# Fitting a minibinder to a strand edge and a helix face of alpha-galactosidase

An exposed strand edge offers backbone hydrogen bonds, while a partly hydrophobic helix offers surface to bury among charged neighbors. This site on a Chitinophagaceae alpha-galactosidase presented both to an 82-residue minibinder. All structures and binding outcomes here came from computer models, not measurements.

Target sequence: MGAGDKRQRWLNYRDDATYQNVVKRSSLYPLNAVMVHGIIDAANGWVATTDTTAEDMTQDIWAFFGNGTSLQELYINPHYLSSQQWDVLAKAIRWSRAHQDVLSDVHWVGGSPKKEEVYGFASWNPKHGTLMLRNPASIIQTYQCTLDDVLELPTKYKRKYSLYNVVKDTYFGLFASGERLTITLQPFEVKVFNVQ

Starting binder: GSMLQRVALKLISKLYPDKLDKVELMFSRSEEDGEERAEITITIRDDEDELITFSSTGDGDIVVIRLYTAKALRLLRRLRRQ

The predicted pose of the binder on its target:
């Protein structure tokens, strides 16, 4: 528990704008080039001062950095970040920097944020990949996929891949590329995986 | 002001705890639409692409943090020209 409605609804709106305007309308425009309004959008009013629990802020941070954007501009009211949330922010920034080479080719996975369907961003290069998933609904949802499909893996890579949950610092599992994978997401949860 | 400096030092100490001796701070002023704003620019000596700027908005309570790389700057320049 800890996810607020106003912040989460803004995240849904923000990512739906990316989905509708970039993913659906312009498949040639690189997704990592989209400027997304950053965490605690104070320039646009009420969101910056609402739903500031540690969990809400963590979800906001990872929803932003997990999308793989190279245009990282954040609007932060520092009064609403605890020392622990500054640690989360720093961790997400470092994760984004460390994976810049793969995140430059990020693509959309899943459904529509407006329809409250699980969605996210995936990327892969020959050395590693990333997978971010968000549940934009207030109920538990699952996402079913294969690594072949979500990472768009070359057919010659028939091996097993490890998934590490970056948000929780926990090992998630080892999966064959064609194996059916079911990922459960709590309400508004963001999961970010390193794939190796 | 002093809020910008506190925020900048807080974030940099968490981002680069092992590189604090390589951190360089530059204090400056910038102008947006005729309004001058205090700005702190941070660079890392051994990372020529890393550029982080901190500035405040007009309401004073918000810090704008720009986490630019050389790649991001090229993208911004392309978007502005077109």
């Amino acid at each position: 528990m800890g996810a607020g409605d106003k912040r989460q609804r803004w995240l849904n709106y923000r990512d739906d704008a990316t989905y509708q305007n970039v993913v659906k309308r312009s498949s040639l425009y690189p997704l990592n080039a989209v400027m997304v309004h950053g965490i605690i959008d104070a320039a646009n009013g009420w969101v910056a001062t609402t739903d500031t629990t540690a969990e809400d802020m963590t979800q906001d941070i990872w929803a932003f950095f997990g999308n793989g954007t190279s245009l990282q501009e954040l609007y932060i009211n520092p009064h609403y970040l605890s020392s622990q949330q500054w640690d989360v922010l720093a961790k997400a920034i470092r994760w984004s920097r460390a994976h810049q080479d793969v995140l430059s080719d990020v693509h959309w996975v899943g459904g529509s944020p407006k329809k409250e369907e699980v969605y996210g961003f995936a990327s892969w290069n020959p050395k590693h990949g990333t997978l971010m998933l968000r549940n934009p609904a207030s109920i538990i949802q699952t996402y079913q996929c294969t690594l072949d499909d979500v990472l768009e893996l070359p057919t010659k890579y028939k091996r097993k891949y490890s998934l590490y949950n970056v948000v929780k610092d926990t090992y998630f599992g080892l999966f064959a590329s064609g194996e059916r994978l079911t990922i459960t997401l709590q309400p508004f949860e963001v999961k970010v995986f390193n794939v190796q | 002001g002093s809020m910008l400096q506190r925020v900048a030092l807080k974030l940099i100490s968490k981002l680069y705890p092992d590189k604090l001796d390589k951190v360089e701070l530059m204090f400056s002023r910038s102008e947006e639409d005729g309004e001058e704003r205090a700005e702190i620019t941070i660079t890392i000596r051994d990372d020529e692409d890393e550029l982080i700027t901190f500035s405040s908005t007009g309401d004073g309570d918000i810090v704008v943090i720009r986490l630019y790389t050389a790649k991001a700057l090229r993208l911004l320049r392309r978007l502005r020209r077109q």

The binder's fourth strand paired with the target's strand from Gln72 to Ile76, and its first helix lay across target Pro78, Trp86, Ala90 and Ile93. Each design mutated the best binder so far, called the baseline.

## The first helix and its neighbors

L11I+I65V+Y68L replaced binder Leu11, which rested on target Trp86, Ala90 and Ile93; Ile65, whose backbone paired with target Leu74; and Tyr68, which grazed target Arg97. The binder was predicted to bind far less avidly. No reliable pose emerged, so contacts could not explain the loss.

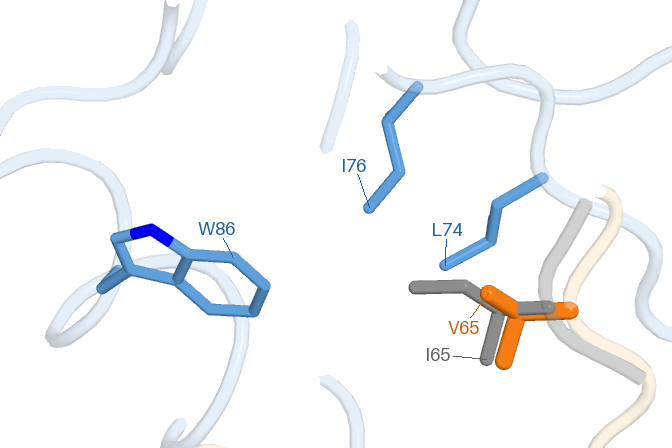
Binder I65V, with the old side chain in gray, the new one in orange, and target Leu74, Ile76 and Trp86 in blue. These views use one predicted model apiece and draw its polar contacts as dashes; the text counts only contacts that most of the models share.

L11A+L67F+A72S changed binder Leu11 again, along with Leu67, which touched target Phe65, Gln72 and Ile93, and Ala72, which had no regular partner. Set against the baseline, its computed binding was far inferior. Ala11 only brushed target Trp86, Phe67 exchanged target Phe65 for Leu74, and Ser72 met target Ser70. Poorer hydrophobic packing was a likely cause.

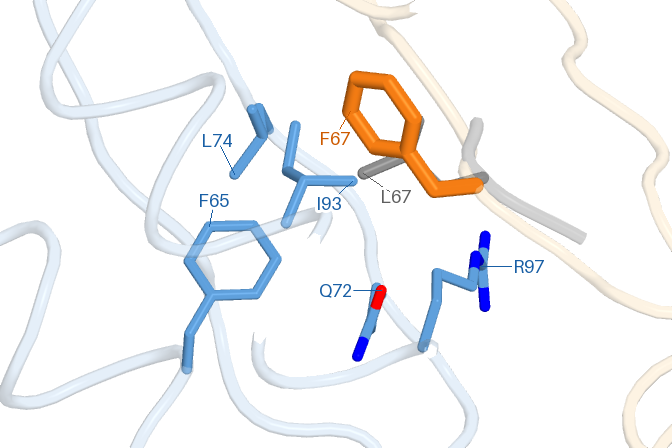
Binder L67F with target Phe65, Gln72, Leu74, Ile93 and Arg97.

L11T+A72L+L79A altered the same Leu11 and two binder positions without lasting target contacts. The modelled interface was less stable. Leu72 reached target Ser70 and Leu71, but Thr11 merely skimmed target Trp86. Small, polar threonine probably could not cover the patch as leucine had.

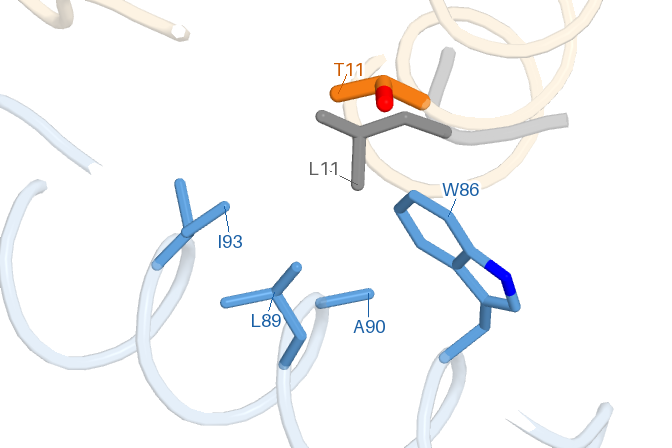
Binder L11T with target Trp86, Leu89, Ala90 and Ile93.

V7N+Y16D+I62L replaced binder Val7, which lay on target Pro78 and Trp86; Tyr16, just within reach of target Arg97; and Ile62, nestled against target Ala42, Tyr75, Ile76 and Asn77. This design was expected to bind much more weakly than the baseline. Its placement was uncertain, though putting polar asparagine against nonpolar rings may have contributed to the loss.

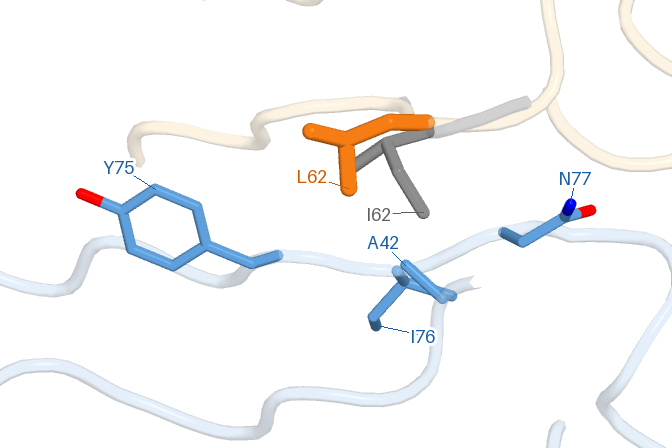
Binder I62L with target Ala42, Tyr75, Ile76 and Asn77.

In L15V+A72Q+L79R, only binder Leu15 had been in steady contact, with target Ala90 and Ile93. The change was roughly neutral for predicted binding, and the baseline stayed. Val15 kept both partners, suggesting room for a shorter hydrophobic residue, and binder Gln72 hydrogen-bonded to the backbone of target Ser70.

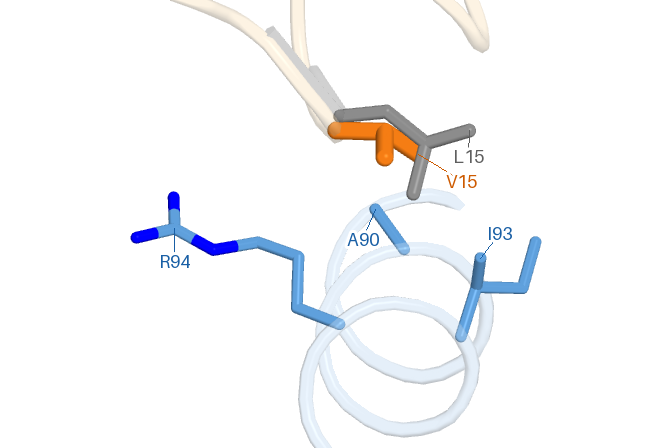
Binder L15V with target Ala90, Ile93 and Arg94.

## Loops and charged edges

L20G+D59N+L75R changed binder residues that had no persistent target contacts. Against the baseline, it lost on computed binding. Arg75 hydrogen-bonded to target Asn32 and Ser70, while binder Ile62 left target Ala42. The new bonds may not have repaid the cost of shedding water, or glycine may have loosened its loop.

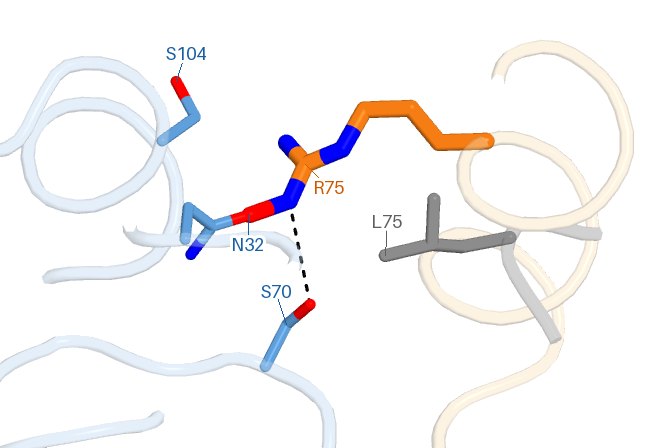
Binder L75R with target Asn32, Ser70 and Ser104, the old binder overlaid on the new pose.

K14N+I62F+T69Y replaced binder Lys14, which lay on target Trp86 and formed a salt bridge with Asp87; Ile62, beside target Tyr75; and Thr69, against target Gln100. The models suggested a far less avid binder. They gave no dependable pose, although asparagine could not have preserved the salt bridge.

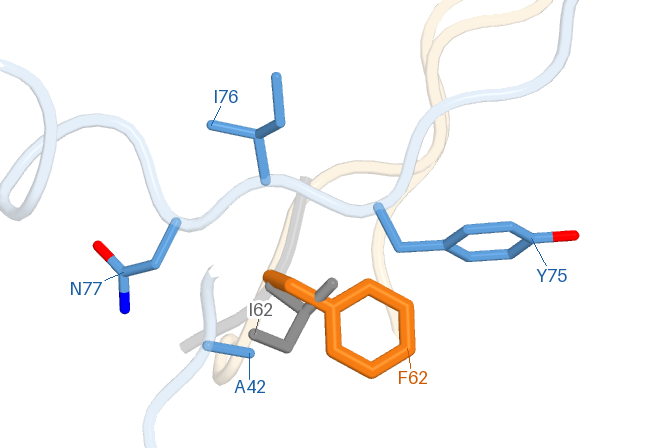
Binder I62F with target Ala42, Tyr75, Ile76 and Asn77.

P17I+D61E+I65E altered binder Pro17, which had no steady partner; Asp61, which grazed target Ile76, Asn77 and Pro78; and Ile65, paired with target Leu74. Predicted binding was far inferior to the baseline's. The pose was unresolved, but burying a glutamate near target Leu74 and Ile76 would plausibly have been costly.

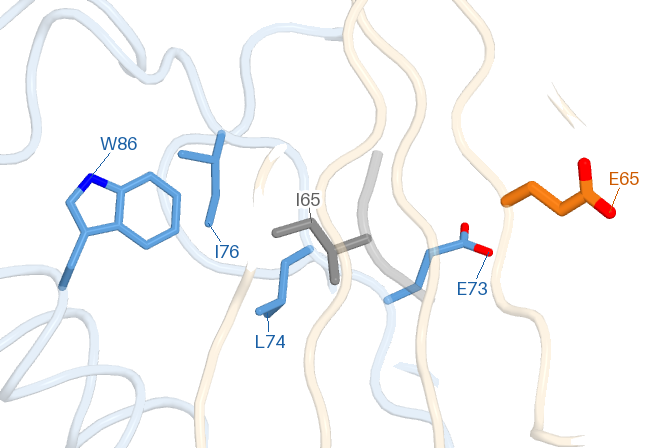
Binder I65E, overlaid on the earlier design's pose, with target Glu73, Leu74, Ile76 and Trp86.

L11T+K14Q+L76K changed binder Leu11 and Lys14, both on the target's Trp86 helix, and the unengaged binder Leu76. The interface was modelled as much less stable. Thr11 and Gln14 still touched target Trp86, but Thr11 missed target Ala90 and Ile93, and the bridge to Asp87 vanished. A new salt bridge from Lys76 to target Glu73 apparently could not compensate.

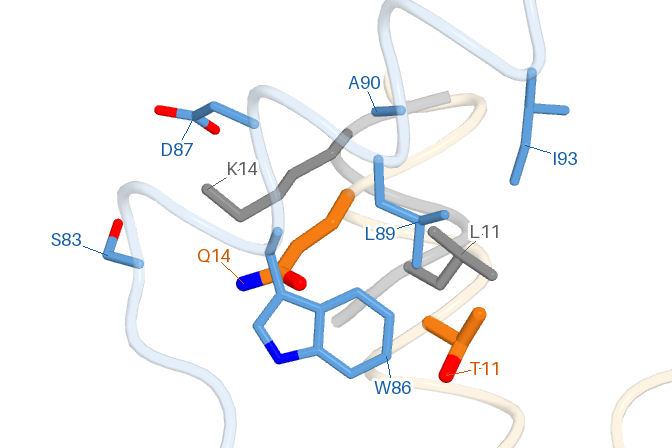
Binder K14Q and L11T with target Ser83, Trp86, Asp87, Leu89, Ala90 and Ile93.

## The binder's sheet and its adjoining loop

E35V+I42V+I62F combined mutations at two noncontacting positions in the binder's second strand with one at Ile62, which touched target Ala42, Tyr75, Ile76 and Asn77. This design was expected to bind more tightly and became the baseline. Phe62 leaned on target Tyr75 and Asn77, and binder Ile65 gained packing against target Ile76. Aromatic contact may have helped, as may valine's preference for strands. Because I62F had also appeared in a losing design, its companions evidently mattered.

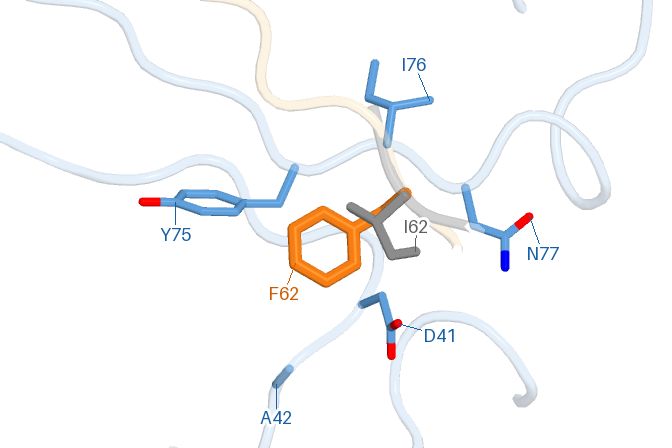
Binder I62F with target Asp41, Ala42, Tyr75, Ile76 and Asn77.

L25A+M26Q+V63I changed two binder residues without regular contacts and Val63, whose backbone paired with target Ile76. It made little difference to predicted binding and was not kept. Ile63 retained the pairing and reached target Pro78, while binder Ile65 lost target Ile76, perhaps an even trade.

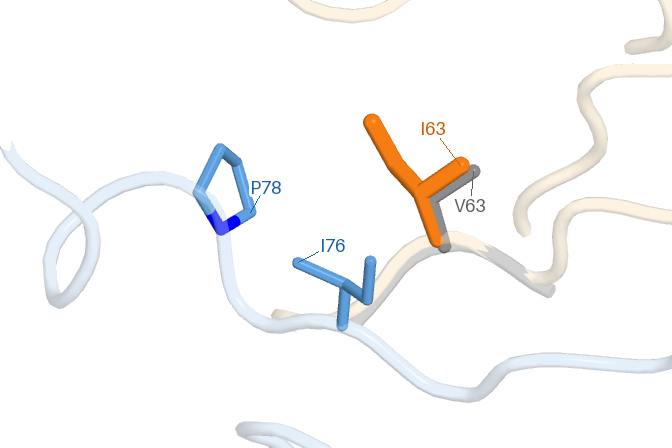
Binder V63I with target Ile76 and Pro78.

R29E+R37I+L73V involved no residue that consistently touched the target. It roughly tied with the baseline on computed binding and was set aside. The replacements also stayed out of contact, which probably explained the tolerance.

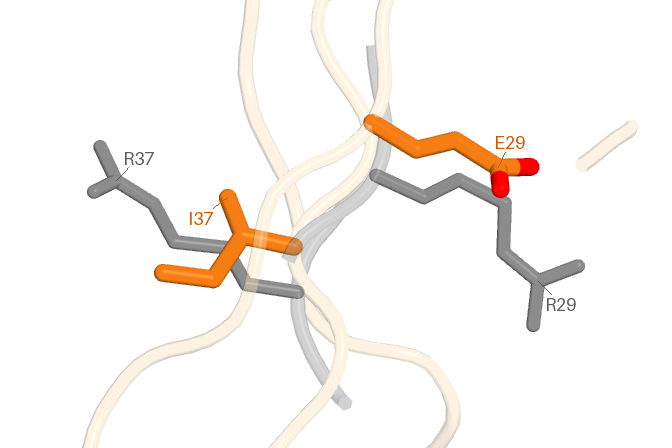
Binder R29E and R37I, with no target residue near enough to draw.

## The helices and the paired strand

V7A+A72Q+L75E replaced binder Val7, now touching only target Pro78, and Ala72 and Leu75, which lacked steady partners. The binder was predicted to bind more avidly, and these mutations were carried forward. Ala7 kept target Pro78, binder Gln72 hydrogen-bonded to the backbone of target Ser70, and binder Arg6 settled against target Pro78 and His79, hydrogen-bonding to the latter. The smaller alanine may have let Arg6 approach. No mutation was tested alone, however, and A72Q had earlier been part of a tie.

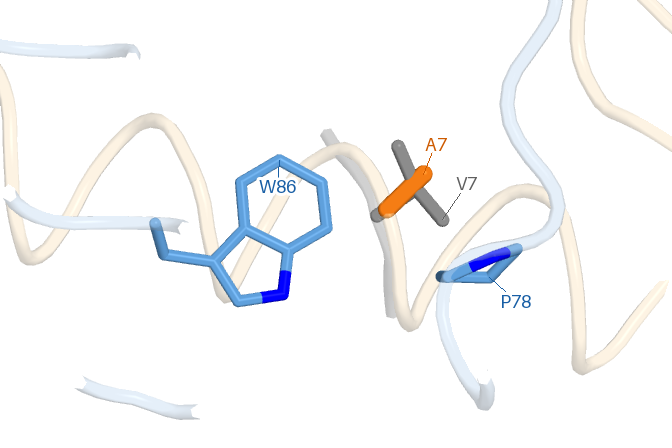
Binder V7A with target Pro78 and Trp86.

K10Y+I65L+Q72R altered binder Lys10, on target Trp86; Ile65, paired with target Leu74 and against Ile76; and Gln72, bonded to target Ser70. Its modelled binding fell far below the baseline's. Tyr10 stayed on target Trp86, but Leu65 shifted its packing from target Ile76 to Leu74, and Arg72 lost the hydrogen bond. Side-chain fit probably mattered even though the backbone pairing survived.

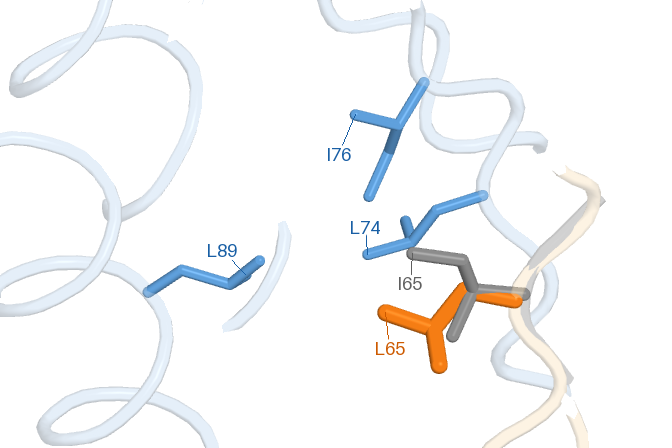
Binder I65L with target Leu74, Ile76 and Leu89.

R6N+E50R+L67F replaced binder Arg6, on target Pro78 and His79; Glu50, salt-bridged to target Arg97; and Leu67, against target Phe65, Gln72 and Ile93. The change hurt predicted binding. Asn6 lost target His79, Arg50 brought a positive charge beside target Arg97, and Phe67 again missed target Phe65. Repulsion and lost contacts could both have contributed.

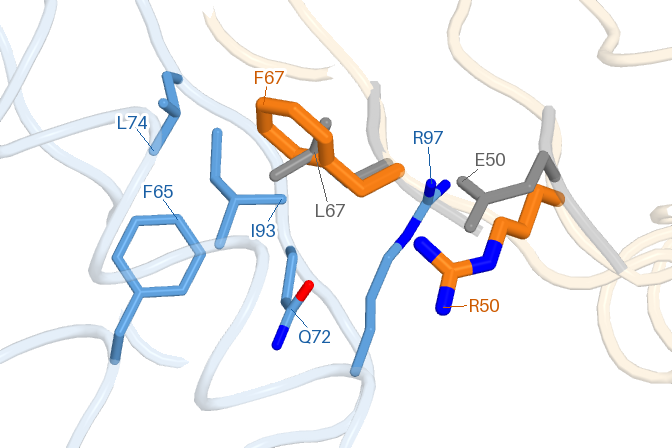
Binder L67F and E50R with target Phe65, Gln72, Leu74, Ile93 and Arg97.

## The whole interface

The best design overall carried V7A+E35V+I42V+I62F+A72Q+L75E. It was predicted to bind better than the start, with a confidently modelled interface.

Final binder: GSMLQRAALKLISKLYPDKLDKVELMFSRSEEDGVERAEITVTIRDDEDELITFSSTGDGDFVVIRLYTAKQLRELRRLRRQ

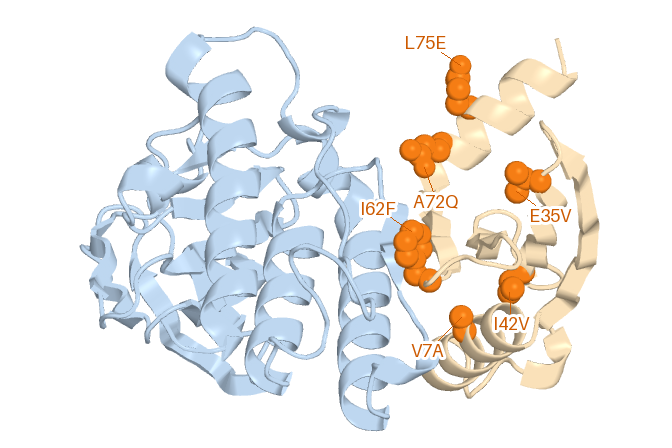
The final complex, with the target pale blue, the binder pale orange, and side chains that differ from the start as orange spheres.

The predictions favored a binder strand paired through Val63, Ile65 and Leu67 with target Ile76, Leu74 and Gln72. Beside it, they favored leucine at binder position 11 to cover target Trp86, Ala90 and Ile93, with leucine or valine at binder position 15. Complementary charges flanked this core: binder Lys14 faced target Asp87, and binder Glu50 faced target Arg97. At the rim, the preferred combinations included an aromatic Phe62 against target Tyr75, a small Ala7 beside target Pro78, and a hydrogen-bonding Gln72 near target Ser70.

Since mutations always came in groups, the cautions were inferences too. The predictions favored avoiding smaller or beta-branched residues at binder position 11, valine, leucine or glutamate at 65, phenylalanine at 67, and removal or reversal of the charges at 14 and 50.